The target was a DUF427 domain-containing protein from Rhodospirillales, possibly a single domain of a longer chain. Its binding site spanned helix, strand and loop, mixing aromatic side chains with charges of both signs.

Target sequence: MHGVMVMGPGPGYEKYPEHTVHLERDDRRIQVNFQGVTIADTRNAIMLHEAGYDPVAYIPRGDVRTELLSETSRETHCPFKGYASYWSIEVGDKTAENAAWAYPRSYEEVTELADCIAFDKRFVEVVVVSEH

The binder was a nanobody, numbered here sequentially along its chain.

Starting sequence: QVQLVETGGGSVQAGDSLTLSCAASERLSPLLDVGWYRQVPGKEREPVAALDSFSDRTNYADSVEGRFTISRDNAKNTMYLRMSSLKPEDTAVYYCAAIRTHNPGYKLDYWGQGTQVTVSS

Computed backbone of the complex, before any changes:
Amino acid sequence: MHGVMVMGPGPGYEKYPEHTVHLERDDRRIQVNFQGVTIADTRNAIMLHEAGYDPVAYIPRGDVRTELLSETSRETHCPFKGYASYWSIEVGDKTAENAAWAYPRSYEEVTELADCIAFDKRFVEVVVVSEH
Amino acid sequence: QVQLVETGGGSVQAGDSLTLSCAASERLSPLLDVGWYRQVPGKEREPVAALDSFSDRTNYADSVEGRFTISRDNAKNTMYLRMSSLKPEDTAVYYCAAIRTHNPGYKLDYWGQGTQVTVSS
Repeated sequence: MHGVMVMGPGPGYEKYPEHTVHLERDDRRIQVNFQGVTIADTRNAIMLHEAGYDPVAYIPRGDVRTELLSETSRETHCPFKGYASYWSIEVGDKTAENAAWAYPRSYEEVTELADCIAFDKRFVEVVVVSEH
Repeated sequence: QVQLVETGGGSVQAGDSLTLSCAASERLSPLLDVGWYRQVPGKEREPVAALDSFSDRTNYADSVEGRFTISRDNAKNTMYLRMSSLKPEDTAVYYCAAIRTHNPGYKLDYWGQGTQVTVSS
């Protein structure tokens, strides 16, 4: 795991104290598929529930096929979560640019996400695997 | 479901001022940046002005810097574009937008229907 830095409280809450971010452990089996290939498979996702957005599955890095990911130079900032780093997904000749991200520099409210990767549903399919 | 409705467009003479308004049907998330875009037929929409929801910093296209001012009134769920010293090249359909910029992975954009601004010489 690349260096994880906890940056203290998110500054966004000073301006928007009513904003909510809630993390929920999810023990369902979740798979992420790209171009017919499963690139992540976990029973230990952290579901991020953020006001104004649909839930996002954050998948522990150990459950992601990181050999299929190539880190890019893209960085974005969220005043509630921290600084996002990005990867492209590469399977065969297919590439989804900047379609995965993580918050290795996270604010203290979401430090549980620091070792997790999330995926852009516009490029991948995130499925809950039925086991019964 | 948020709806954005623009008003204030019309036909004016070069040198005139106009203020465009964009009313939202409900309170917008504070994480959505607000902006104005314009489009001339046959061309892509281009950004005109933007207001960052966290920092309150404004950004303007070079062609309108110093002449246009974006603002918003969160209590009224309304965004504004004050346009002064209008030129014929400002003629376009103007769209307001509320666009997610602080969360990767989702595209959640709200766009108005557009309002025509026509500037005659």

All structures and outcomes below were computed, and none was measured.

The first variant changed the binder's histidine 102 to lysine, in CDR3, where the histidine had hydrogen-bonded to the backbone of target His77. This was expected to strengthen the complex, and the lysine was kept. It lay against target Pro79, while binder Tyr106 traded target Asp54 for Arg122. A flexible side chain may have let the loop settle more comfortably.

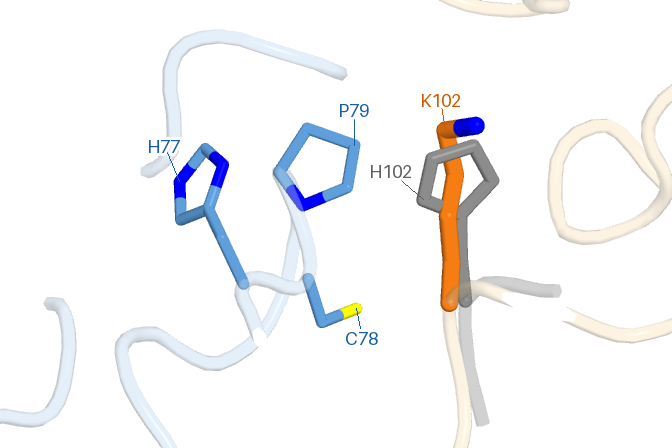
Histidine 102 to lysine near target His77, Cys78 and Pro79, with the old side chain gray, the new one orange and target residues blue. In every panel, a dashed line is a polar contact in that particular model; the text goes by what most predictions agree on, which may be fewer bonds.

Next came leucine 32 to tyrosine in CDR1 and asparagine 103 to histidine in CDR3. The leucine had grazed target Tyr53, and the asparagine had hydrogen-bonded to target Glu50 and Lys81. Binding was likely to be far poorer. Tyr32 found no stable partner, His103 rested on Tyr53 without those hydrogen bonds, and binder Arg72 came near the similarly charged target Lys15. Losing the bonds plausibly hurt, though neither substitution was tested alone.

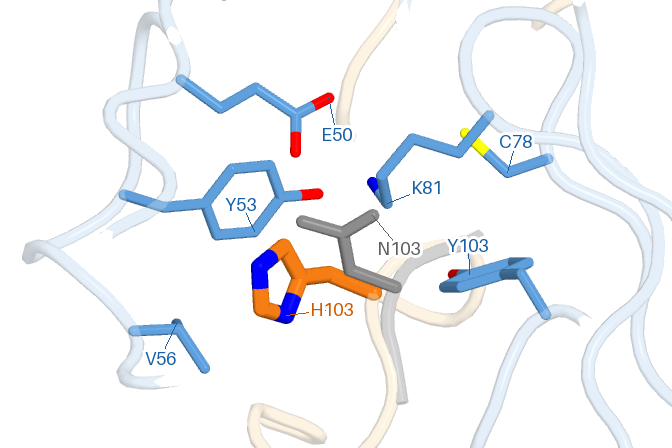
Asparagine 103 to histidine among target Glu50, Tyr53 and Lys81.

Leucine 108 to tyrosine altered a CDR3 residue with no lasting hold on the target. The predicted binding was indistinguishable from that of the best design so far, so leucine stayed. The tyrosine made no lasting contact either, which probably explained the indifference.

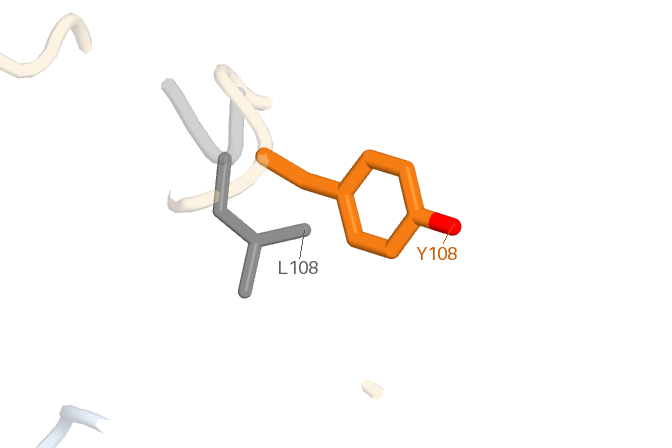
Leucine 108 to tyrosine, with no target residue close enough to draw.

Leucine 31 to phenylalanine was paired with asparagine 103 to tyrosine. Leu31, in CDR1, had nestled among target His19, Glu50, Tyr53 and Phe80, while Asn103 bonded to Glu50 and Lys81. The complex was expected to be much weaker. No reliable binding arrangement emerged, so the new contacts could not be read. The larger rings may have overcrowded this patch.

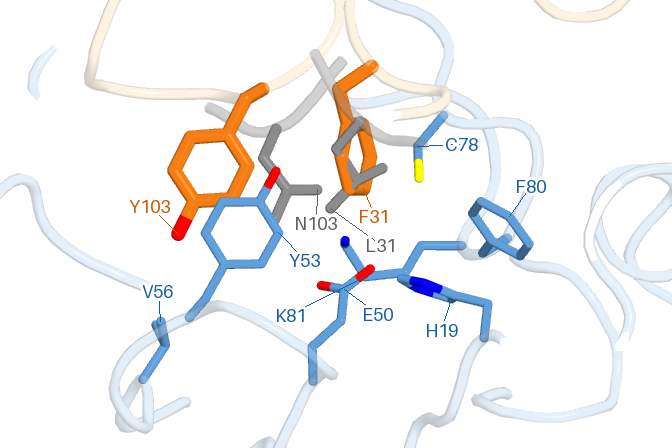
Leucine 31 to phenylalanine and asparagine 103 to tyrosine, with target His19, Glu50, Tyr53, Phe80 and Lys81.

Another variant combined arginine 100 to isoleucine with lysine 107 to glutamate, both in CDR3. The arginine had leaned on target Tyr53, and the lysine had only brushed target Arg122. Binding was likely to be better, and both were carried forward. Ile100 still met Tyr53, now joined by binder Tyr106 and Leu108, and Glu107 formed a salt bridge with Arg122 as Tyr106 let go of it. Either the charge pairing or the nonpolar packing could have supplied the gain.

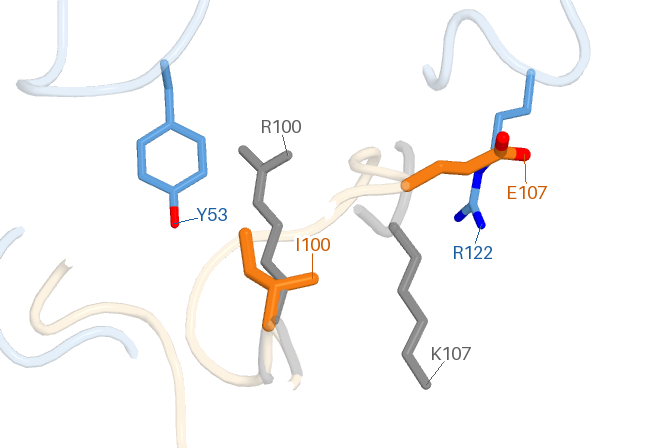
Arginine 100 to isoleucine and lysine 107 to glutamate, with target Tyr53 and Arg122.

Arginine 57 to isoleucine was then tried with glutamate 107 to tyrosine. Arg57, in CDR2, had no regular target partner, whereas Glu107 held the salt bridge to target Arg122. The modelled complex was tighter, and this became the best design so far. Ile57 stayed clear of the target, but Tyr107 lay against Asp120 and Arg122 and hydrogen-bonded to Asp120 and the Lys121 backbone. Binder Tyr106 took over the bond to target Glu50 from Asn103, which now touched target Cys78, and binder Lys102 left Pro79. The ring's broader contact seemed the likelier cause, although Ile57 could have contributed.

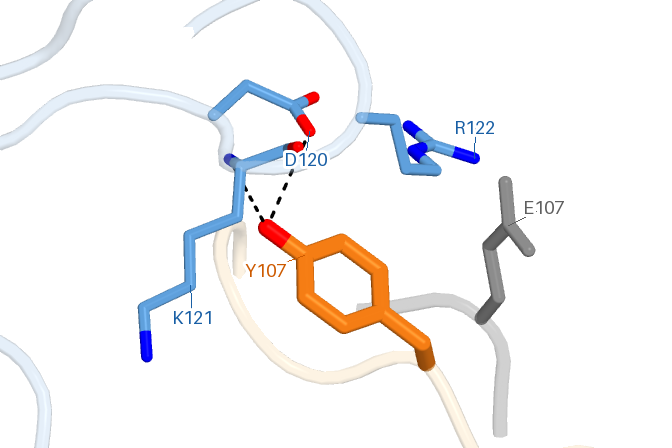
Glutamate 107 to tyrosine beside target Asp120, Lys121 and Arg122.

Aspartate 56 to glutamate, in CDR2, came with tyrosine 107 to glutamate. The aspartate had formed a salt bridge with target Lys15, and the tyrosine had spanned target Asp120 to Arg122. This pair was expected to weaken the complex. Glu56 preserved its bridge and Glu107 regained the one to Arg122, but the Asp120 and Lys121 contacts vanished, as did binder Tyr106's hold on Glu50. This again suggested that a ring served position 107 better than a charge.

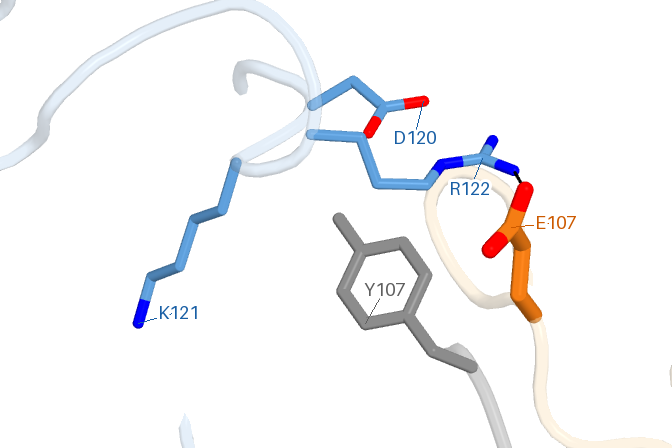
Tyrosine 107 to glutamate beside target Asp120, Lys121 and Arg122.

In CDR1, proline 30 to isoleucine accompanied leucine 31 to asparagine. The proline had touched target Tyr16, His19 and Phe80, and the leucine His19, Glu50, Tyr53 and Phe80. Binding was likely to be much poorer. Both new residues missed His19, and Asn31 also lost Phe80, though it hydrogen-bonded to Glu50. That bond apparently could not repay the lost packing or the loss of proline's stiffness.

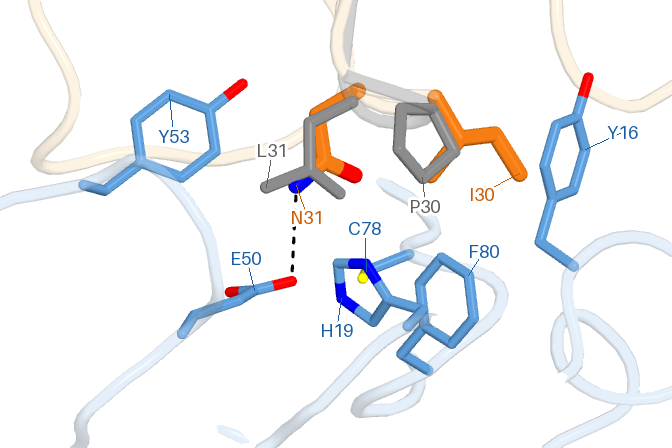
Proline 30 to isoleucine and leucine 31 to asparagine, with target Tyr16, His19, Glu50, Tyr53 and Phe80.

Leucine 31 to asparagine was also combined with tyrosine 107 to arginine, altering the residues that met the target's Tyr53 and Phe80 patch and its Asp120 to Arg122 loop. The prediction was for far looser binding. Asn31 bonded to Glu50 and reached Tyr53 and Phe80, but not His19, while Arg107 put a positive charge beside Arg122. Charge repulsion and a polar group among aromatic rings could each have been costly.

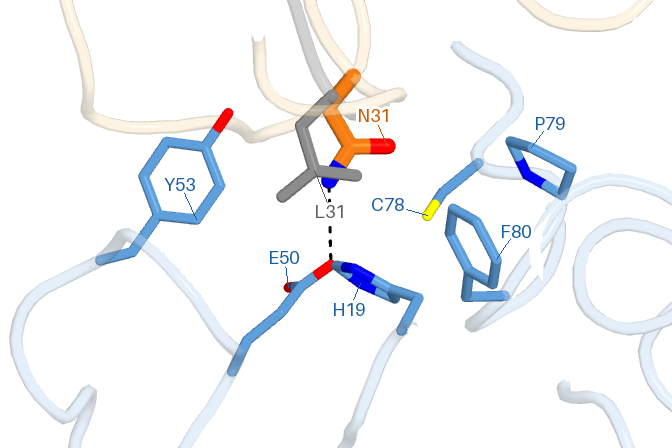
Leucine 31 to asparagine among target His19, Glu50, Tyr53 and Phe80.

Proline 104 to tryptophan replaced a CDR3 residue that had sat against target Tyr86 and Trp101. It was expected to weaken the complex greatly. The tryptophan lay instead against target His77 and Cys78 and hydrogen-bonded to Thr76, while binder Phe54 lost target Pro11 and Gly12. It was probably too large for the proline's niche and shifted the nanobody.

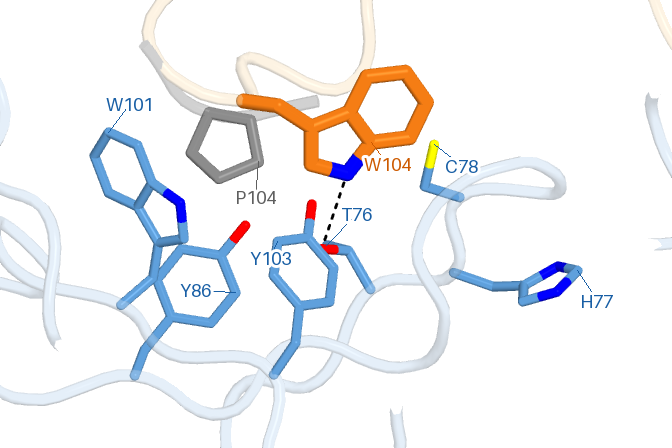
Proline 104 to tryptophan, with target Thr76, His77, Cys78, Tyr86 and Trp101.

Proline 104 to serine changed the same partner of target Tyr86 and Trp101. Binding was likely to be poorer, though by less than with tryptophan. Serine only skimmed target Val56 and Lys81, and the hydrogen bonds from binder Asn103 and Tyr106 disappeared. With both a larger and a smaller residue faring worse, proline seemed to offer the right fit and a useful bend in the loop.

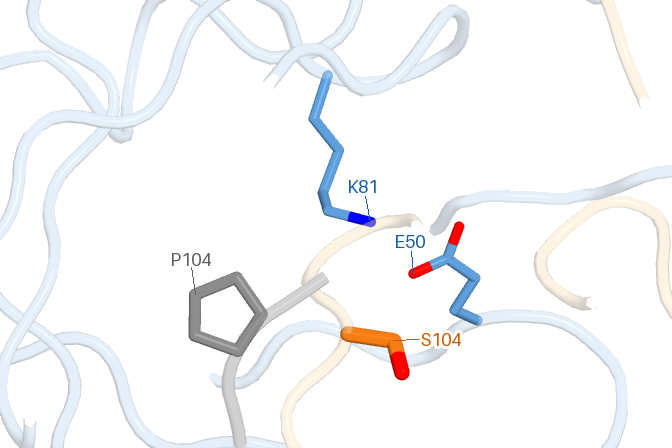
Proline 104 to serine near target Glu50 and Lys81, with the old binder laid onto the new pose.

Threonine 101 to isoleucine was made with tyrosine 106 to leucine, both in CDR3. The threonine had lightly touched target Arg74 and Thr76, and the tyrosine had met target Glu50, Tyr53 and Val56, hydrogen-bonding to the glutamate. The computed complex was far looser. Ile101 made no persistent contact, and Leu106 retained only Tyr53. Leucine's shorter reach was a plausible, though unisolated, cause.

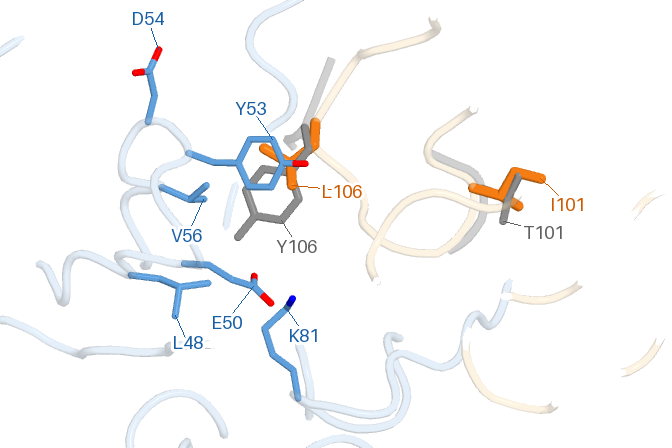
Threonine 101 to isoleucine and tyrosine 106 to leucine, with target Glu50, Tyr53 and Val56.

Glycine 105 to isoleucine added a side chain where CDR3 had passed close to target Val56 and Trp101. This was expected to weaken the complex substantially. Ile105 met Trp101, but its neighbours Asn103 and Tyr106 lost their hydrogen bonds to target Lys81 and Glu50. The loop probably needed glycine's small size or backbone freedom.

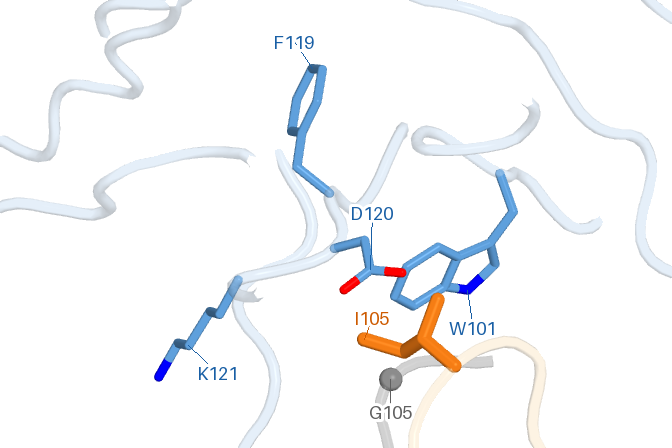
Glycine 105 to isoleucine near target Trp101, Phe119, Asp120 and Lys121.

Isoleucine 100 to leucine was paired with tyrosine 106 to phenylalanine. Both original residues had touched target Tyr53, and the tyrosine also Glu50 and Val56. Binding was likely to be comparable, and neither substitution was adopted. Leu100 kept Tyr53, while Phe106 met Tyr53, Asp54 and Val56 without bonding to Glu50. The ring at 106 thus appeared to matter more than its hydroxyl.

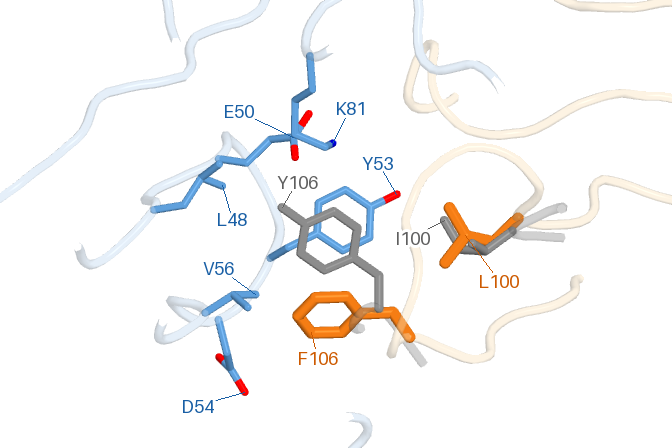
Isoleucine 100 to leucine and tyrosine 106 to phenylalanine, with target Glu50, Tyr53, Asp54 and Val56.

Proline 30 to isoleucine was then joined with tyrosine 106 to leucine. The proline had rested on target Tyr16, His19 and Phe80, and the tyrosine on Glu50, Tyr53 and Val56. The modelled binding was much looser. Ile30 kept the proline's partners, whereas Leu106 again reached only Tyr53. That pointed toward the missing ring, although a cost from replacing proline could not be excluded.

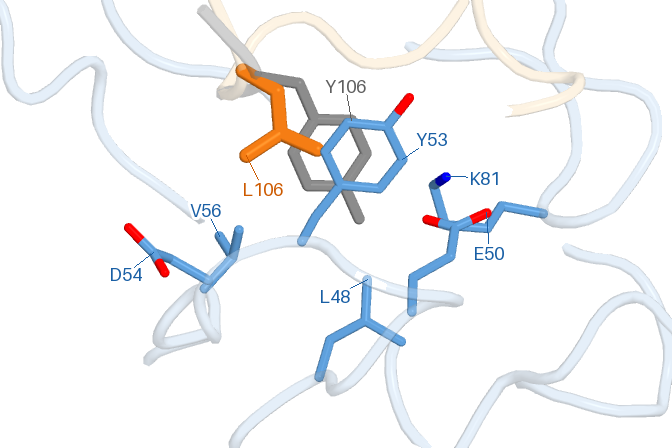
Tyrosine 106 to leucine among target Glu50, Tyr53 and Val56.

Tyrosine 107 to phenylalanine removed the hydroxyl from a residue that had hydrogen-bonded to target Asp120 and Lys121 and lain against Arg122. The complex was expected to be essentially unchanged, so tyrosine remained. Phe107 covered Asp120 and Arg122 without hydrogen bonds, suggesting that ring packing did most of the work.

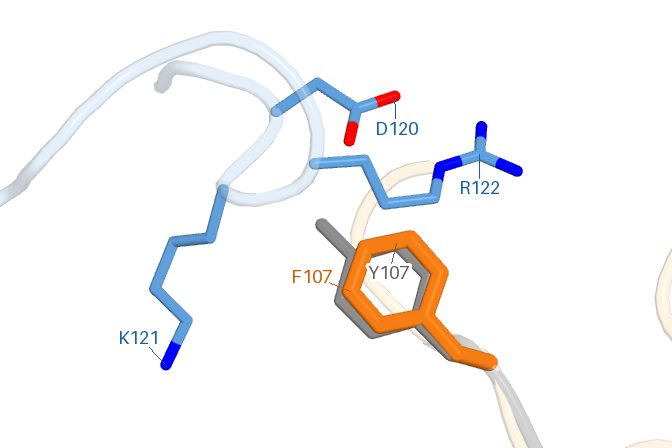
Tyrosine 107 to phenylalanine beside target Asp120, Lys121 and Arg122.

The best design overall carried arginine 57 to isoleucine, arginine 100 to isoleucine, histidine 102 to lysine and lysine 107 to tyrosine. It was predicted to bind far better than the starting nanobody, with a confidently modelled interface.

Final sequence: QVQLVETGGGSVQAGDSLTLSCAASERLSPLLDVGWYRQVPGKEREPVAALDSFSDITNYADSVEGRFTISRDNAKNTMYLRMSSLKPEDTAVYYCAAIITKNPGYYLDYWGQGTQVTVSS

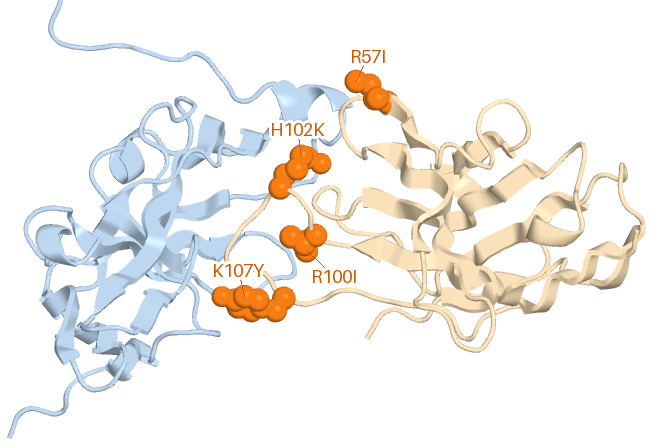
The final complex, with the target pale blue, the binder pale orange and side chains that differ from the start as orange spheres.

For this target, the predictions favored aromatic rings at binder positions 106 and 107, the former against target Tyr53 and Val56 and the latter against Asp120 and Arg122, with hydroxyls apparently optional. They favored compact nonpolar residues against the target's own rings: Pro30 and Leu31 at the His19 and Phe80 patch, isoleucine or leucine at 100 on Tyr53, and Pro104 on Tyr86 and Trp101. In the same loop they preferred lysine to histidine at 102, glycine at 105, and asparagine at 103 to bond with target Lys81. In CDR2, Ser53 and Phe54 held the target near Lys15 but were never varied, and Asp56 paired with that lysine. The predictions argued against bulk at 104 or 105 and serine at 104 and, less certainly because the substitutions came in pairs, against rings at 103, asparagine or phenylalanine at 31, leucine at 106 and a positive charge facing target Arg122.